Editing an antibody Fv against a Halobacteriales monooxygenase

The site on this antibiotic biosynthesis monooxygenase from Halobacteriales poses a mixed chemical problem. Its helices and loops set carboxylates, which are costly to strip of water, beside nonpolar side chains, and a binder has to accommodate both.

Target sequence: MLVVANHLPVAPEHEADFVELFEERVAQLGGRSGLEKVEILRQREGNQFVVQAYWESRDAFEQWRDSDDFVAAHADLPSEMFTGQNRLEIYDLAAVFEPDA

Starting Fv: VH: QVQLPESGPRLVKPSETLSLTCSVSGESISISRAYLTWIRQHPGKGLEWIGNIYREKFKSYSPSLKTRLTISIDTSKNQFYLRLNSATAADTAVYYCARGIWYIRGGSTYLDGMDVWGQGTTVTVSS VL: DIVMTQSPLSLPVTPGEPASISCRSSQSLLNQFGITKLDWYLQKPGQSPQLLIYLDSYRYSGVPDRFSGSGSGTYFTLKISRVEAEDVGVYYCMQGLKPPYTFGQGTKVEIK

Here is the predicted structure of the unmutated complex.
């Protein structure tokens, strides 16, 4: 399991717009092979969002990253929505612990 | 198949308002999620971006025109508008409406550029 | 504002020969996701501009494969592998990264 976390500084006046636009893009990924889950995280104090995607494998993520669908999802985002450079971090999922219900 | 004819007065007096309409045919503005853009070209000069609107809510205006400029949309008429107040001779130009499709679900390829342009309309600001 | 500077401004060409137009931006045209926001347009005499290349290197539908775009960061090139008579007109690069979106000054291509 590969976890890809994209850290995005979003202008405060555009936070609702950011969630709307990224939800639309995530919906367009629906049914894509190897994508398990996507989370959009908003920093409680600050202006950071994290778009965190869970991929079955590195190959599945790279196939999407190199696709025209990736370009389509990322080219049309208004630049004024962001206050700075993104930061991409990639992890291997090391462990999952499910609390006893 | 998509067309963007521009219309409006060809002659505008100084201090009056320059008003143009872009009539979109062959697609719905509210469904296509396109950037709708006004571009102008002064006599013998290059292209100048004036302003655009994306997803009916993200508006951007050229800073040099911002205080005089309004861009708006009427989705029920499938029309896109330019209003430029307090016209001067410096506003004399050919005005183009253009659109770009970034992504359309259901078979359209991704596109960032302005792929459809109107024929242009010449506006002269003169006393 | 991002300034776009084209070279040359006038390009006389012989049909069948290659041609190259350069465009330089005053700052990087990469967006937050590594996408290059640079397009190329052709305005043929008496016509509206038409899209040739988008996002640096993607050829628009119906544009002949003799046209190609390439570049990195702040320097971009449009190439025509074999110029044809129908390729005459004014070529513009445009940045789509930040408002105000800006064009280069234009390169007039004409047959010698």
């Amino acid at each position: 399991m590969l976890v890809v976390a994209n850290h995005l500084p979003v202008a405060p006046e555009h936070e609702a717009d950011f969630v709307e636009l990224f939800e639309e893009r995530v919906a367009q990924l629906g049914g894509r092979s190897g994508l398990e889950k996507v989370e959009i995280l908003r920093q409680r104090e600050g202006n950071q969002f994290v778009v965190q995607a869970y991929w079955e494998s590195r190959d599945a993520f790279e196939q999407w990253r190199d696709s025209d669908d990736f370009v389509a999802a990322h080219a049309d985002l208004p630049s004024e929505m962001f206050t700075g450079q993104n930061r991409l971090e990639i992890y291997d999922l090391a462990a999952v612990f499910e609390p006893d219900a | 198949q998509v067309q963007l004819p521009e219309s409006g007065p060809r002659l505008v007096k100084p201090s009056e308002t320059l008003s143009l309409t872009c009539s979109v045919s062959g697609e719905s503005i509210s469904i296509s999620r396109a950037y709708l853009t006004w571009i102008r070209q002064h006599p013998g000069k290059g292209l100048e971006w004036i302003g655009n609107i994306y997803r009916e809510k993200f508006k951007s205006y050229s800073p040099s025109l911002k205080t005089r400029l309004t861009i708006s949309i009427d989705t029920s008429k499938n029309q896109f508008y330019l209003r430029l107040n307090s016209a001067t001779a410096a506003d004399t130009a050919v005005y183009y409406c253009a659109r770009g499709i970034w992504y359309i679900r259901g078979g359209s390829t991704y596109l960032d550029g302005m792929d459809v342009w109107g024929q242009g309309t010449t506006v002269t600001v003169s006393s | 504002d991002i300034v776009m500077t084209q070279s040359p401004l006038s390009l006389p060409v012989t049909p069948g020969e290659p041609a190259s137009i350069s465009c330089r931006s005053s700052q990087s045209l990469l967006n937050q996701f590594g996408i290059t926001k640079l397009d190329w347009y052709l305005q043929k005499p008496g016509q509206s501009p038409q899209l040739l290349i988008y996002l640096d290197s993607y050829r628009y539908s119906g544009v002949p494969d003799r046209f190609s775009g390439s570049g990195s960061g702040t320097y971009f090139t449009l190439k025509i592998s074999r110029v044809e008579a129908e390729d005459v007109g004014v070529y513009y690069c445009m940045q789509g990264l930040k408002p105000p979106y800006t064009f280069g000054q234009g390169t007039k291509v004409e047959i010698k």

All structures and binding effects here are computed predictions, with none measured at the bench. Binder residues are marked HC (heavy chain) or LC (light chain), and unmarked residues belong to the target. Numbering is sequential along each chain.

The starting design is the current lead at the outset. HC R33, HC R55 and HC K57 form salt bridges to the acidic group of D17, E20 and E24, while CDR-H3 and CDR-L1 cover much of the stretch from V71 to N86.

LC L55R, in CDR-L2, is predicted to disfavor binding. The leucine rests against A75, and the arginine mutant has no reliable pose. A long, charged side chain probably suits this small nonpolar contact poorly. The leucine stays.

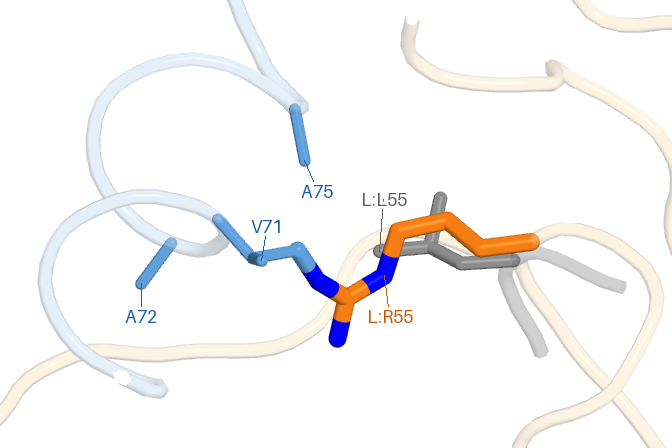
LC L55R near V71, A72 and A75, with the old side chain gray, the new one orange and target residues blue. Dashes in these pictures mark polar contacts in a single prediction; the description keeps to bonds found in a majority of the models.

With LC L97E in place, predicted binding is weaker than for the current lead. This CDR-L3 leucine only grazes S79, and the mutant cannot be placed with confidence, so contacts explain little. Added negative charge may be unwelcome near an acidic target. The edit is dropped.

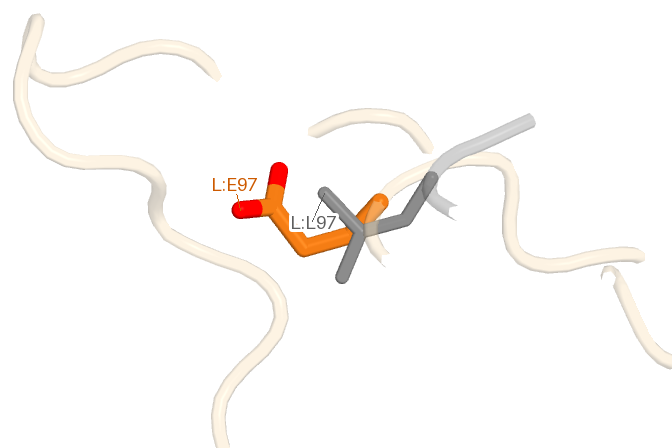
LC L97E, with no target residue close enough to draw.

HC D112S/LC K37V vs. the current lead: weaker predicted binding. HC D112 in CDR-H3 hardly reaches A75, whereas LC K37 in CDR-L1 hydrogen-bonds to its backbone. The mutant's pose is uncertain. A valine side chain cannot make that bond, a plausible cost, but the two effects are not separated. Neither edit is kept.

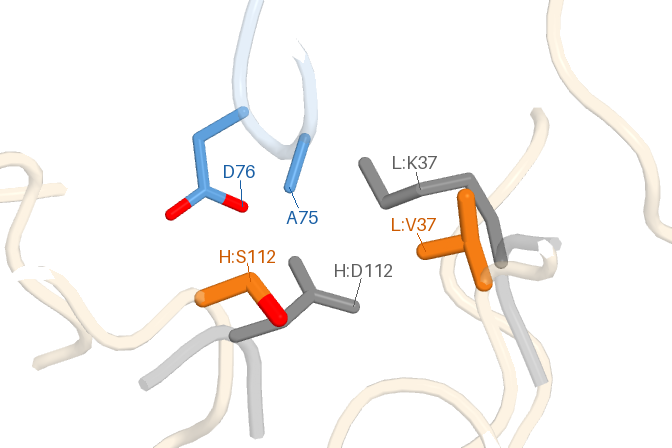
HC D112S/LC K37V beside A75 and D76.

Flag on LC I35L: predicted affinity loss. The CDR-L1 isoleucine lies against V71, H74 and A75, and leucine yields no dependable pose. Since the two are isomers, the position of the branch seems to matter more than size. The lead is unchanged.

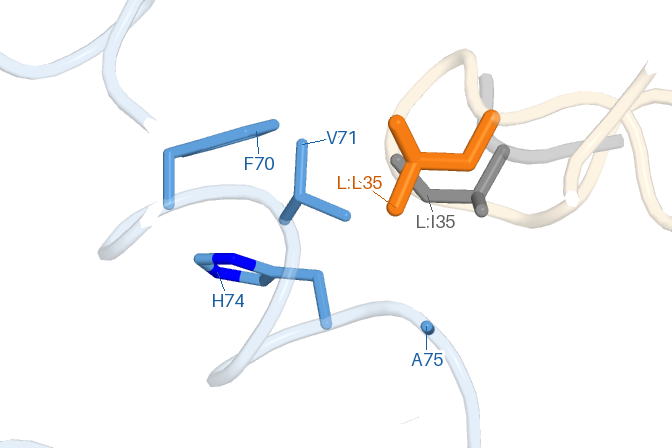
LC I35L with F70, V71, H74 and A75.

Swapping in HC Y54D is expected to leave the Fv a weaker binder. The CDR-H2 tyrosine hydrogen-bonds to D76 and leans on P78, while the mutant's placement is unresolved. Aspartate removes the ring and would put a carboxylate near D76, and either could hurt. Tyrosine is retained.

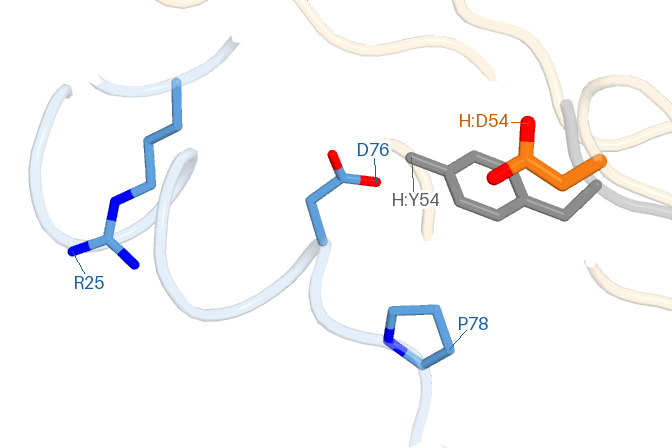
HC Y54D with R25, D76 and P78.

The HC W102S/LC I35V mutant, built from the current lead, is the stronger predicted binder. In CDR-H3, tryptophan packing against D76 gives way to a serine hydrogen bond, plausibly a better match for a carboxylate. LC V35 keeps the contacts with V71, H74 and A75. Nearby, LC Q32 now bonds to the backbone of N86, where it previously used its own backbone. Neither edit can be credited alone, and both enter the lead.

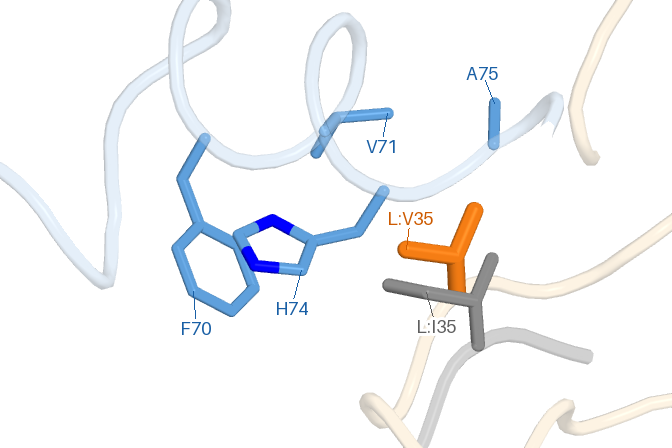
LC I35V with F70, V71, H74 and A75.

LC V35P disfavors binding in the model. Valine covers V71, H74 and A75, but no trustworthy pose emerges with proline. Its ring restricts the backbone and removes an amide hydrogen, which may distort CDR-L1. Valine stays.

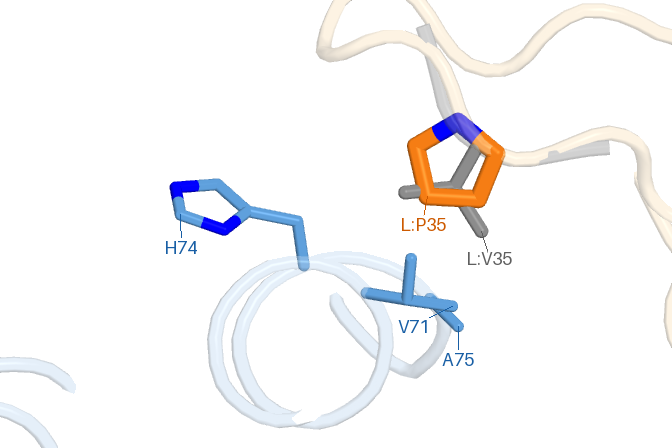
LC V35P with V71, H74 and A75.

With HC F58Q in place, computed binding is far weaker than for the current lead. The CDR-H2 phenylalanine spans H14, D17, P78 and E80, bridging two segments of the target. The mutant has no settled pose, and a flexible amide probably cannot replace that broad ring surface. The edit is discarded.

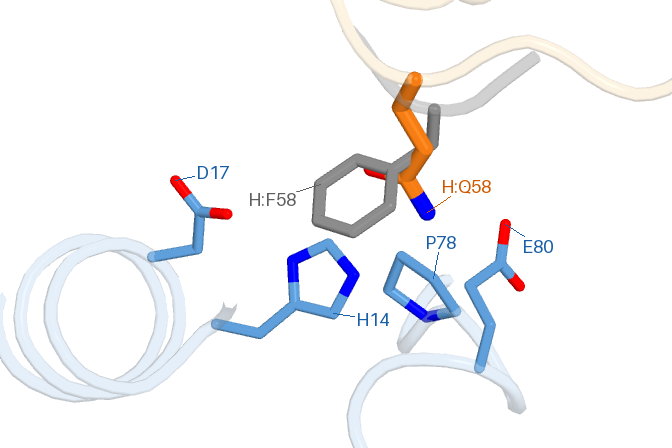
HC F58Q, laid onto the earlier design's pose, with H14, D17, P78 and E80.

LC N31Y vs. the current lead: far weaker, as modelled. The CDR-L1 asparagine hydrogen-bonds to the backbone of H74. Tyrosine leaves the complex poorly defined, likely because it is too bulky to fit there and preserve that bond. Asparagine remains.

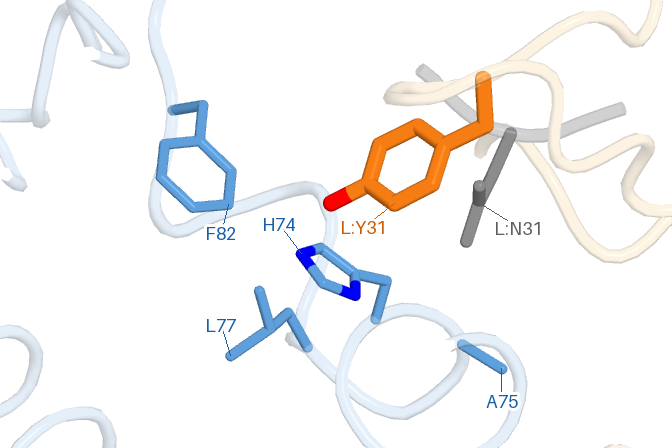
LC N31Y among H74, A75, L77 and F82.

Flag on LC Y58W: computed affinity loss. Both rings at this CDR-L2 position contact D68 and V71, but only tyrosine hydrogen-bonds to D68. Elsewhere, LC F33 loses F82, while HC Y54 gains a hydrogen bond to D76 and HC F58 reaches M81. The losses apparently outweigh the gains, and the lead stands.

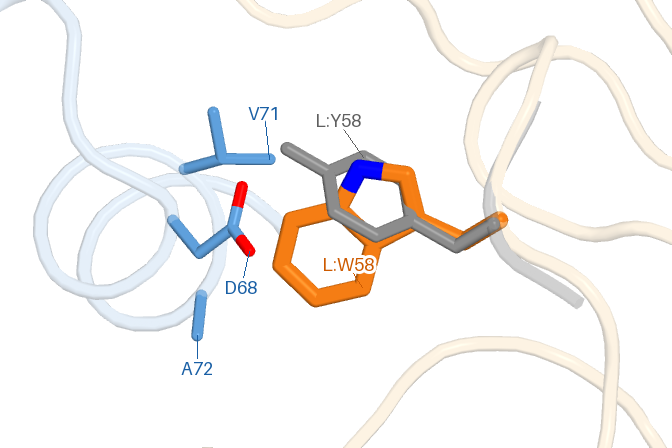
LC Y58W with D68, V71 and A72.

Swapping in HC S32K is predicted to make the Fv a stronger binder. Neither residue at this CDR-H1 position touches the target consistently, so contacts do not explain the gain. Longer-range attraction to the acidic surface is one possibility. The lysine is carried forward.

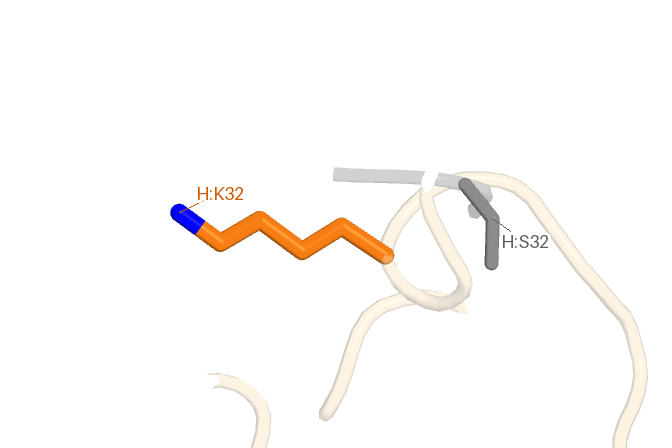
HC S32K, with no target residue within drawing distance.

Built from the current lead, the LC Q32M mutant is the stronger binder in the model. Glutamine touches F82 and hydrogen-bonds to the N86 backbone. Methionine gives up that bond and lies along F82, Q85 and N86, suggesting that wider packing is worth more on this target loop. This mutant becomes the lead.

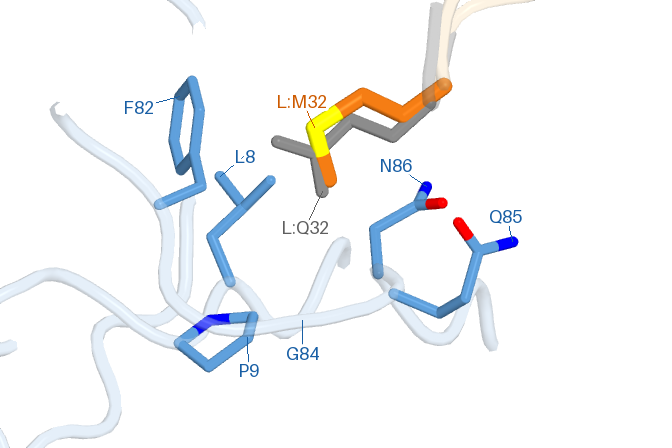
LC Q32M with L8, P9, F82, G84, Q85 and N86.

HC D112Y/LC V35I has a roughly neutral influence on predicted binding. HC D112 sits against A75 and close to the like charge of D76, whereas tyrosine makes no lasting contact. Isoleucine meets the same residues as valine. Relief of repulsion may offset lost packing, though the paired edits leave this open. Neither is adopted.

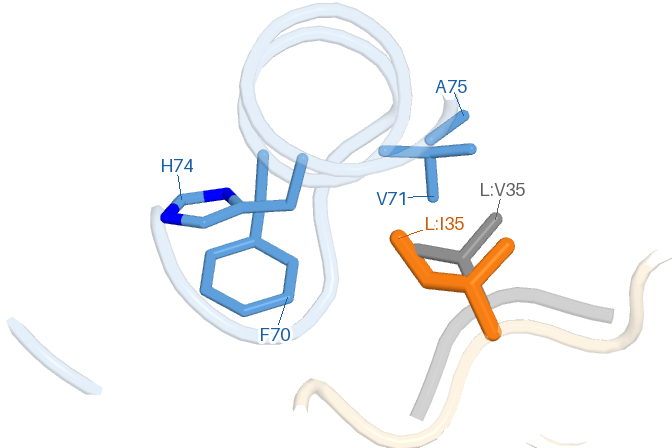
LC V35I with F70, V71, H74 and A75.

With LC F33Y in place, modelled binding is far weaker than for the current lead. The CDR-L1 phenylalanine nestles among L8, H74, L77 and F82. Tyrosine keeps H74 and L77, adds F70 and hydrogen-bonds to N6, but loses L8 and F82. Accommodating the hydroxyl seems to shift the ring within a largely nonpolar pocket. Phenylalanine stays.

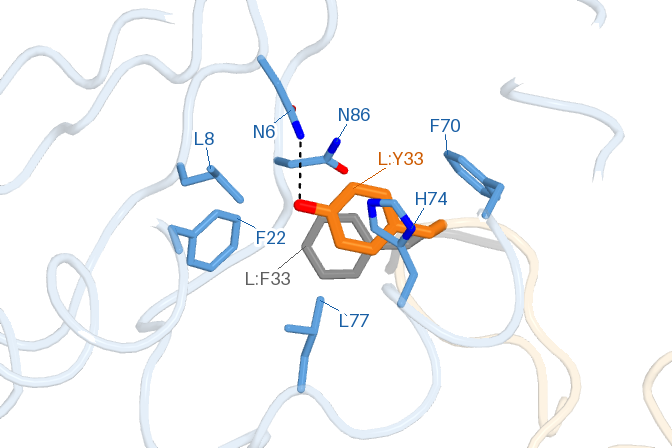
LC F33Y with N6, L8, F22, F70, H74, L77 and N86.

HC S60R/HC D112S/LC D56V vs. the current lead: stronger predicted binding. In CDR-H2, HC R60 turns a glancing contact with E80 into a salt bridge. HC S112 replaces a like charge near D76 with a hydrogen bond to it. LC D56V, in CDR-L2, removes a negative charge, with no persistent contact before or after. No edit is isolated, although the presence of HC D112S here points to LC K37V as the likelier cause of the earlier loss. All three are kept.

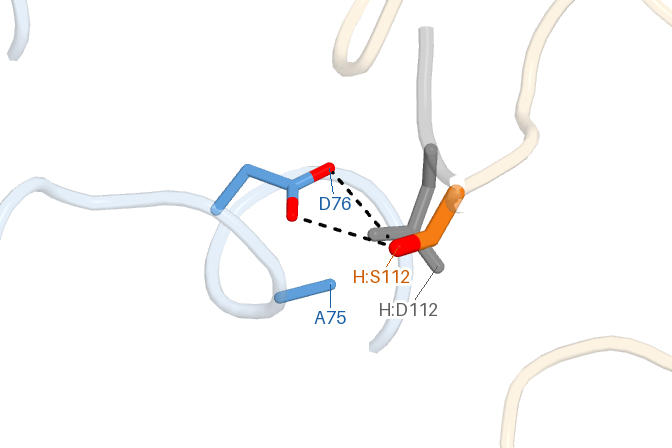
HC D112S beside A75 and D76.

This mutant is the best design overall and is predicted to bind far better than the start. It carries HC S32K/S60R/W102S/D112S and LC Q32M/I35V/D56V.

Final Fv: VH: QVQLPESGPRLVKPSETLSLTCSVSGESISIKRAYLTWIRQHPGKGLEWIGNIYREKFKRYSPSLKTRLTISIDTSKNQFYLRLNSATAADTAVYYCARGISYIRGGSTYLSGMDVWGQGTTVTVSS VL: DIVMTQSPLSLPVTPGEPASISCRSSQSLLNMFGVTKLDWYLQKPGQSPQLLIYLVSYRYSGVPDRFSGSGSGTYFTLKISRVEAEDVGVYYCMQGLKPPYTFGQGTKVEIK

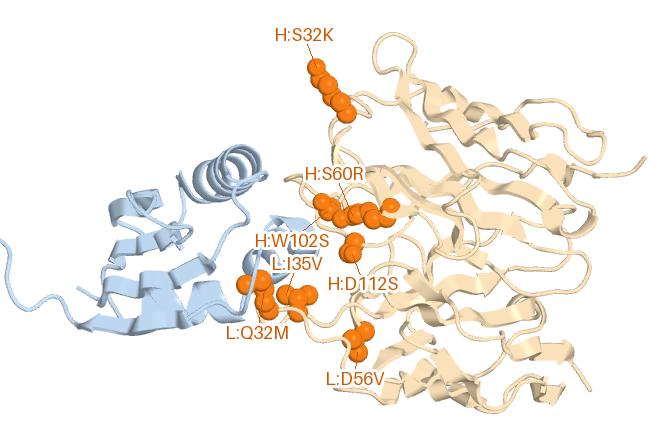
The final complex, with the target pale blue, the binder pale orange and side chains that differ from the start as orange spheres.

The predictions favor cations and hydrogen-bond donors facing the target's acids. HC R33, HC R55 and HC K57 serve the D17, E20 and E24 patch, and HC R60 pairs with E80. Around D76, they favor LC K37 and serines at HC 102 and HC 112, although these positions and HC 60 are tested only in combinations. D68 is better served by tyrosine than tryptophan at LC 58.

For packing, they favor phenylalanine at LC 33 and HC 58, tyrosine at HC 54, methionine at LC 32, leucine at LC 55 and a beta-branched valine or isoleucine at LC 35, with compact LC N31 holding the H74 backbone. They argue against new carboxylates at HC 54 or LC 97, arginine against A75, a bulky ring at LC 31, leucine or proline at LC 35, and polar replacements for either phenylalanine, even one that gains a hydrogen bond.